A nanobody against a bacterial zinc-binding protein

The surface that this nanobody covered on its target, a bacterial zinc-binding protein, was mainly one face of the C-terminal helix, together with a short neighbouring helix and the strand and loop beside it. It offered a mixture of nonpolar and charged side chains. All the structures and effects on binding described here were computed predictions, and none was measured at the bench.

Target sequence: MSVQCACSAAPKLVFSCSGAADVGEIADQAVRLVSREGRGKMFCLAGIGGRVSGIMRSTEAASGIVAVDGCPLNCARKSLEEAGFTEFKHVQLAALGLNKGQSAVTQESIRLVADSVNAMLDAV

Starting nanobody: EVQLVESGGGLVQPGGSLRLSCAASGGTSDYYMWGWFRQAPGKEREFVAAIFTKSGRTAYADSVKGRFTISADNSKNTAYLQMNSLKPEDTAVYYCAKYRFTDKTDWGQGTLVTVSS

Residues are numbered sequentially along each chain, without an antibody numbering scheme. Every edit was made in the binder, and each mutant was built from and compared with the incumbent, the best design up to that point.

The first mutant combined F52I in CDR2 with Y99K in CDR3. F52 had rested on target L112, D115 and S116, while Y99 had lain against target A95 and L96 and hydrogen-bonded to the A95 backbone. The predicted effect was strongly negative. No reliable binding pose emerged, so new contacts could not be read. Losing a broad ring and putting a charge beside a leucine were both plausible causes.

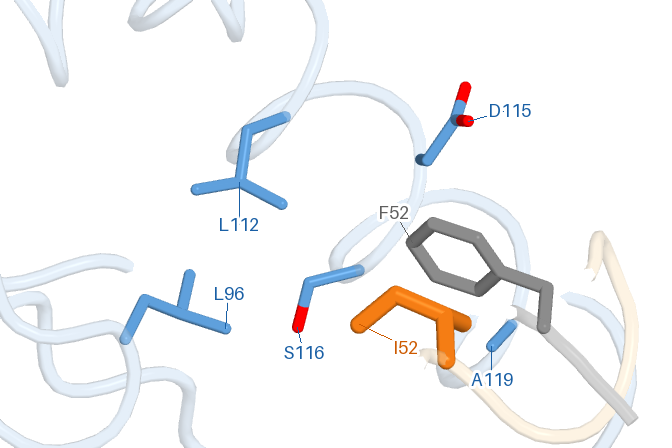
F52I near target L112, D115 and S116, with the old side chain in gray, the new one in orange and target residues in blue. These views use one predicted model apiece and draw its polar contacts as dashes; the text goes by what most predictions agree on, which may be fewer bonds.

Next came Y32L, Y99F and T105S. In CDR1, Y32 had covered target S116, A119 and M120; Y99 had contacted target A95 and L96, and T105 had only grazed A95. The modelled interface deteriorated sharply, leaving the nanobody's placement uncertain. The missing ring at binder position 32 or the missing hydroxyl at 99 may have mattered, but the edits could not be separated.

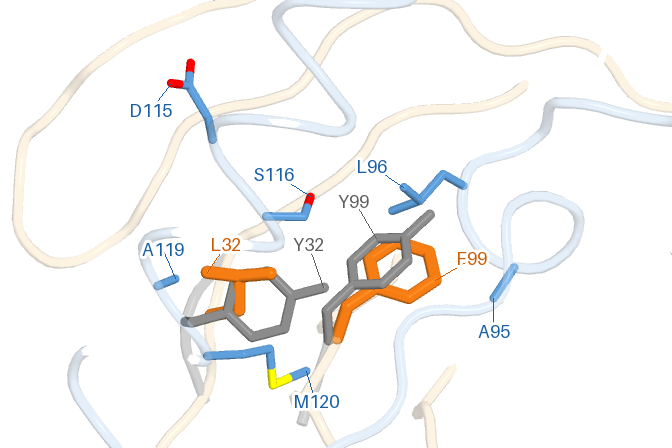
Y32L and Y99F, overlaid on the earlier pose, with target A95, L96, S116, A119 and M120.

D103N, on its own, replaced the CDR3 aspartate that had formed a salt bridge with target R77. It was predicted to destabilize the complex, and no dependable pose remained. Asparagine has nearly the same shape without the charge, which suggested that the starting design relied on that ion pair.

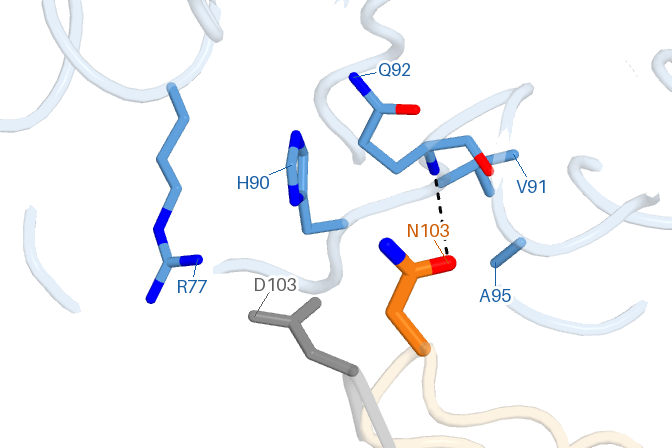
D103N beside target R77, H90, V91 and Q92.

R57K changed a CDR2 arginine that had made a salt bridge with target D115 while sitting near the like charge of target R111. The predicted effect was neutral, and the incumbent stayed. Lysine lay against D115 and preserved both the bridge and the proximity to R111, so either basic side chain apparently served.

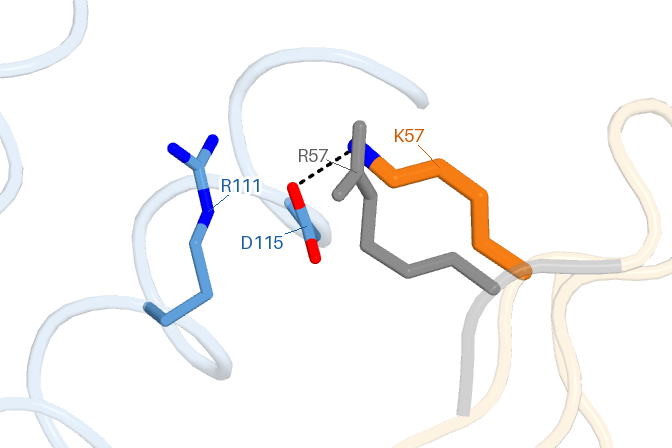
R57K with target R111 and D115.

Y32N put a small amide in place of the ring that had covered target S116, A119 and M120. This was predicted to destabilize the complex severely. There was no trustworthy pose to inspect, but asparagine was probably too short and polar to shield the alanine and methionine on this part of the helix.

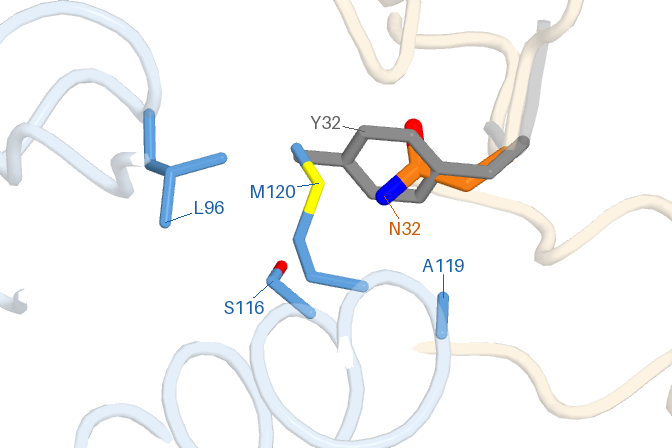
Y32N, overlaid on the earlier pose, with target L96, S116, A119 and M120.

With R57Y, the arginine paired with target D115 became an uncharged aromatic residue. The predicted effect was large and negative, and the binding geometry became uncertain. Given that lysine had been tolerated, the attraction to D115 seemed worth more than any relief from repulsion by target R111, though the ring's bulk could also have interfered.

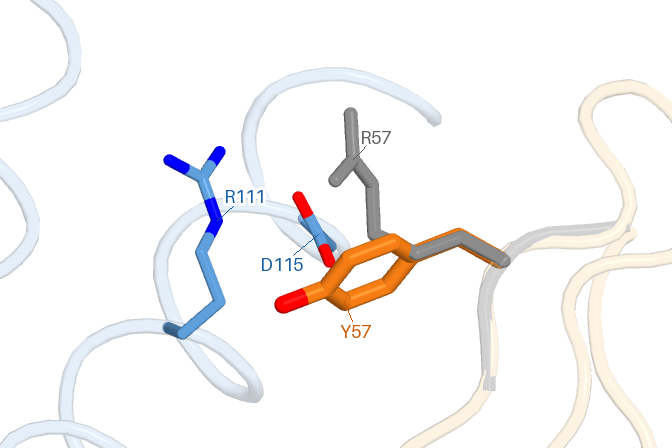
R57Y, overlaid on the earlier pose, with target R111 and D115.

Another mutant joined Y32F, R57K and Y99D. Y32 had faced target S116, A119 and M120, R57 had paired with target D115, and Y99 had met target A95 and L96. The modelled interface deteriorated badly, with no settled pose. As R57K alone had been neutral and Y32F kept its ring, the likeliest culprit was the aspartate, a short, charged group facing nonpolar surface.

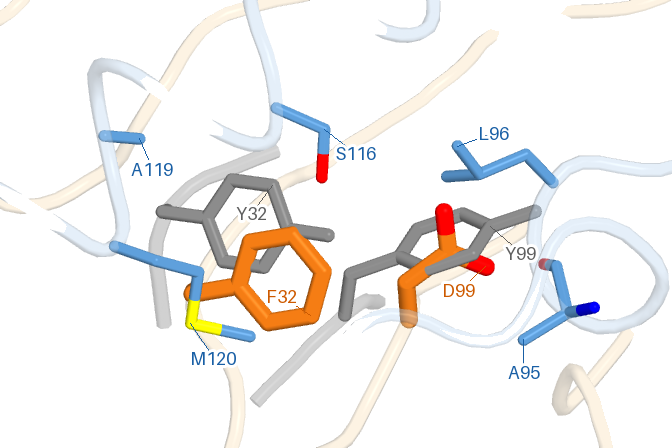
Y32F and Y99D among target A95, L96, S116, A119 and M120.

D103M exchanged the partner of target R77 for a flexible, nonpolar side chain. A strongly negative effect was predicted, and the nanobody could not be placed with confidence. Methionine can neither form the salt bridge nor hydrogen-bond as an amide does, which may be why it fared worse than asparagine.

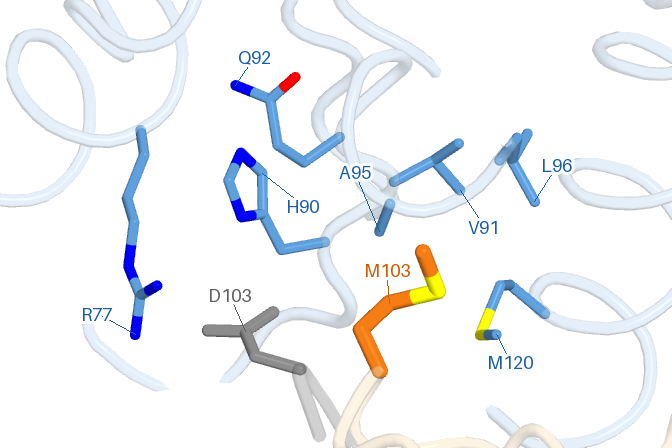
D103M with target R77, H90, Q92 and M120.

Y32T, Y99I and F101R then replaced three aromatic residues together. The tyrosines had covered the patches around target M120 and L96, and F101, in CDR3, had lain over target A119, M120 and A123. The combination was predicted to destabilize the complex greatly. No convincing pose survived, perhaps because so much nonpolar cover was removed while a charge was added.

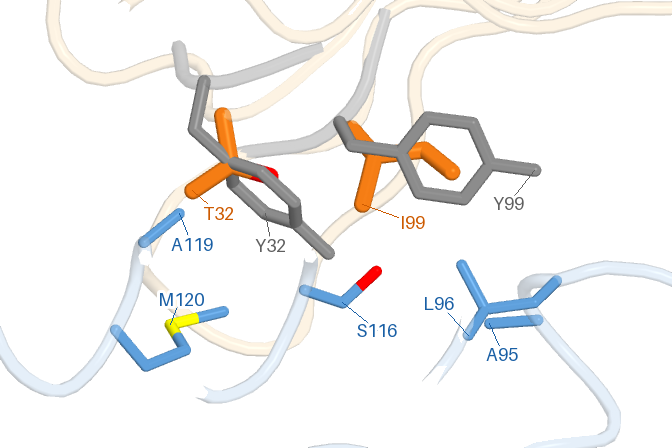
Y32T and Y99I, overlaid on the earlier pose, with target A95, L96, S116, A119 and M120.

A50W was paired with F101M. A50, in CDR2, had just brushed target L112, whereas F101 had covered target A119, M120 and A123. The modelled interface deteriorated steeply and gave no reliable contacts. Tryptophan may have been too large for the space beside L112, or methionine a poor substitute for a flat ring.

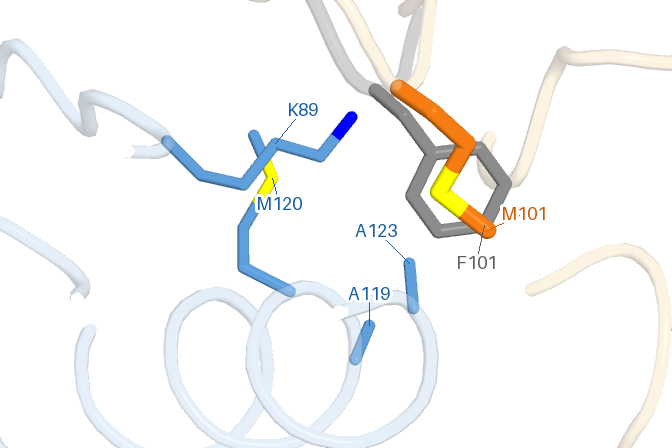
F101M near target K89, A119, M120 and A123.

F52Y and R100K altered the ring seated on target L112, D115 and S116 and a CDR3 arginine in marginal contact with target M120. Their predicted effect was strongly negative. With the pose unresolved, contacts could not explain so large a response to such conservative edits. One possibility was that the added hydroxyl found no room against the helix.

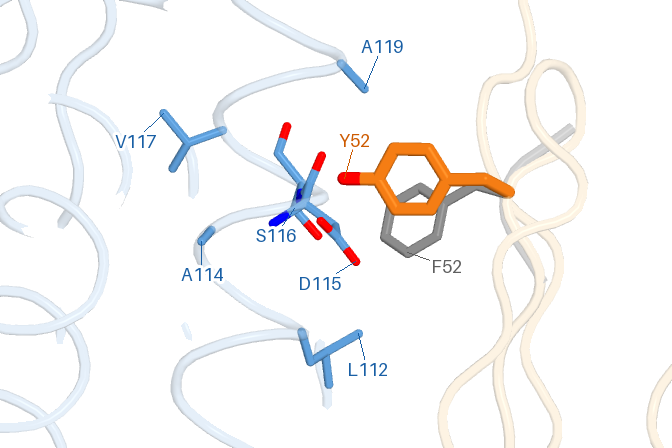
F52Y, overlaid on the earlier pose, with target L112, D115, S116 and A119.

Y99L, made alone, replaced the tyrosine that had touched target A95 and L96 and bonded to the A95 backbone. The modelled interface improved, and this mutant became the incumbent. Leucine gave up A95, including the hydrogen bond, but kept L96. Elsewhere, binder M33 now reached target L96, and binder R57 settled against target D115. A compact nonpolar residue may have let the neighbouring loops sit closer.

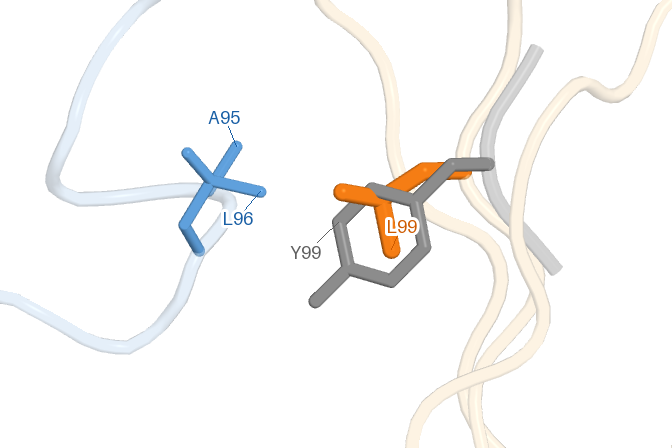
Y99L beside target A95 and L96.

On that background, Y32F removed a hydroxyl and F101Y added one. Y32 had contacted target S116, A119 and M120, and F101 in this incumbent had contacted target M120 and A123. The pair was predicted to stabilize the complex, and both edits were carried forward. The rings kept their partners, and the gains appeared in the framework: binder E44 met target N99, binder D62 met target T106, and binder F47 made a backbone-to-backbone hydrogen bond with target G97. Binder L99 lost its packing against target L96. This looked like a small reseating of the whole nanobody, which could not be assigned to either edit.

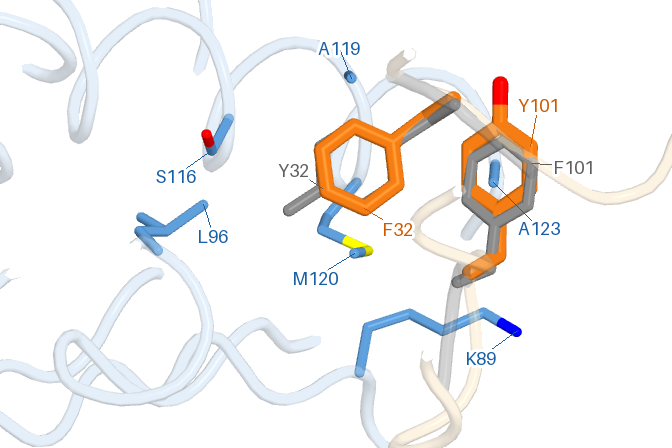
Y32F and F101Y with target S116, A119, M120 and A123.

M33L, T58L and D103N followed. M33, in CDR1, had rested on target L96, T58 in CDR2 had made no lasting target contact, and D103 had still paired with target R77. The predicted effect was positive, and all three entered the incumbent. N103 traded the salt bridge for a hydrogen bond to the backbone of target H90, in the strand. L33 only skimmed target L96 and L112, and L58 stayed off the interface. Binder F32 and L99 closed onto target L96, while binder A59 lost target L112. Since D103N alone had been unfavourable in the starting design, its effect probably depended on the surrounding edits, unless its companions simply outweighed a cost.

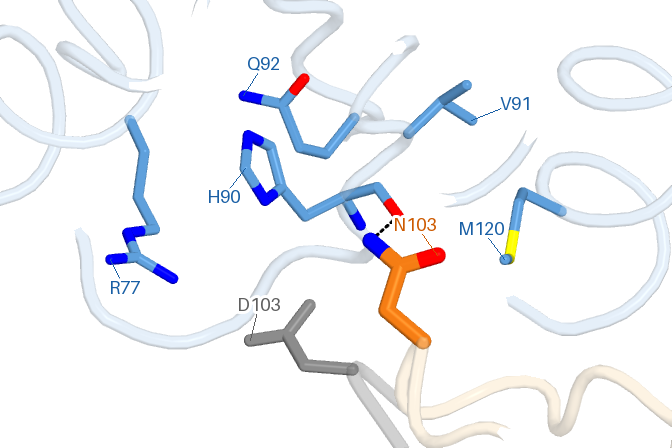
D103N with target R77, H90, V91, Q92 and M120.

F52L and R57T shortened two CDR2 side chains, the ring on target L112, D115 and S116 and the arginine bridging to D115. The modelled interface deteriorated greatly, and neither edit was kept. L52 retained D115 and S116 but no longer reached L112, and T57 still touched D115, with a hydrogen bond replacing the salt bridge. Binder A59 regained target L112, but binder F32 lost target L96, and binder E44 and R45 both let go of target N99. A weaker hold on the helix seemed to have loosened distant contacts too.

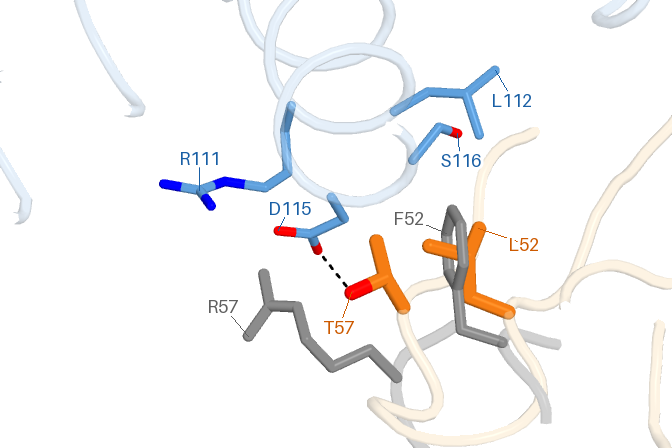
F52L and R57T against target R111, L112, D115 and S116.

L99V, R100L and Y101L changed consecutive CDR3 residues. L99 had contacted target L96, R100 had grazed target M120, and Y101 had spanned target A119, M120 and A123. These edits were predicted to destabilize the complex, so the incumbent remained. V99 made no steady contact, L100 remained peripheral, and L101 held only A123. Binder N103 also lost its bond to target H90. The smaller side chains at 99 and 101 probably lacked the necessary reach.

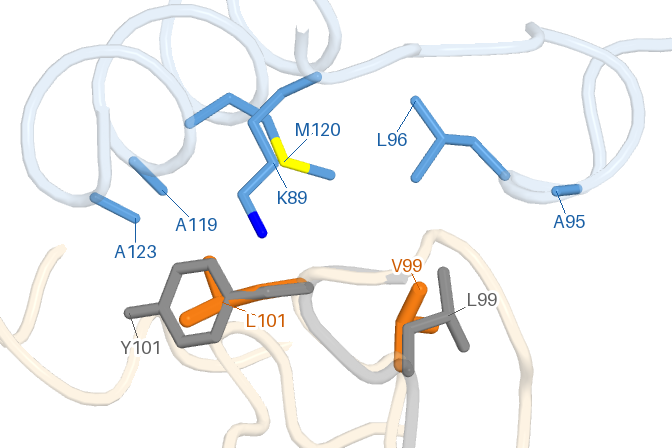
Y101L and L99V with target A95, L96, A119, M120 and A123.

The best design overall therefore carried Y32F, M33L, T58L, Y99L, F101Y and D103N. Its modelled interface was greatly improved over the start and was predicted with confidence.

Final nanobody: EVQLVESGGGLVQPGGSLRLSCAASGGTSDYFLWGWFRQAPGKEREFVAAIFTKSGRLAYADSVKGRFTISADNSKNTAYLQMNSLKPEDTAVYYCAKLRYTNKTDWGQGTLVTVSS

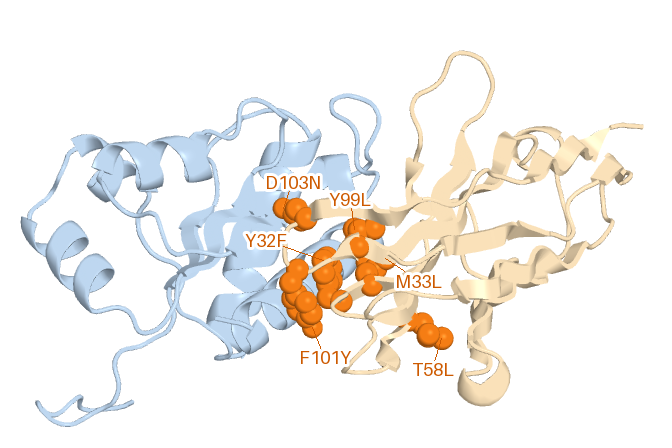
The whole final complex, with the target in pale blue, the binder in pale orange and side chains that differ from the start as orange spheres.

Against this target, the predictions favoured aromatic cover along the C-terminal helix: binder F52 over target L112, D115 and S116, binder F32 over target S116, A119 and M120, and binder Y101 extending to target A123. Target L96 was best served by leucine at binder position 99, alongside binder F32 and F37. The framework contributed as well, with binder E44, R45 and F47 holding the target loop at G97 and N99. Among the polar contacts, the predictions favoured arginine or lysine at binder position 57 for target D115, and the salt bridge from binder K65 to target E108 persisted, though it was never tested. Binder position 103 suited a polar residue, either aspartate facing target R77 or, in the later background, asparagine facing the target H90 backbone.

The clearest things to avoid in the binder, judging from single edits, were a small polar residue at 32, tyrosine at 57 and methionine at 103. With less certainty, because the edits came in groups, the predictions also disfavoured replacing F52, putting a charge or a beta-branched residue at 99, removing the ring at 101 and adding bulk at 50.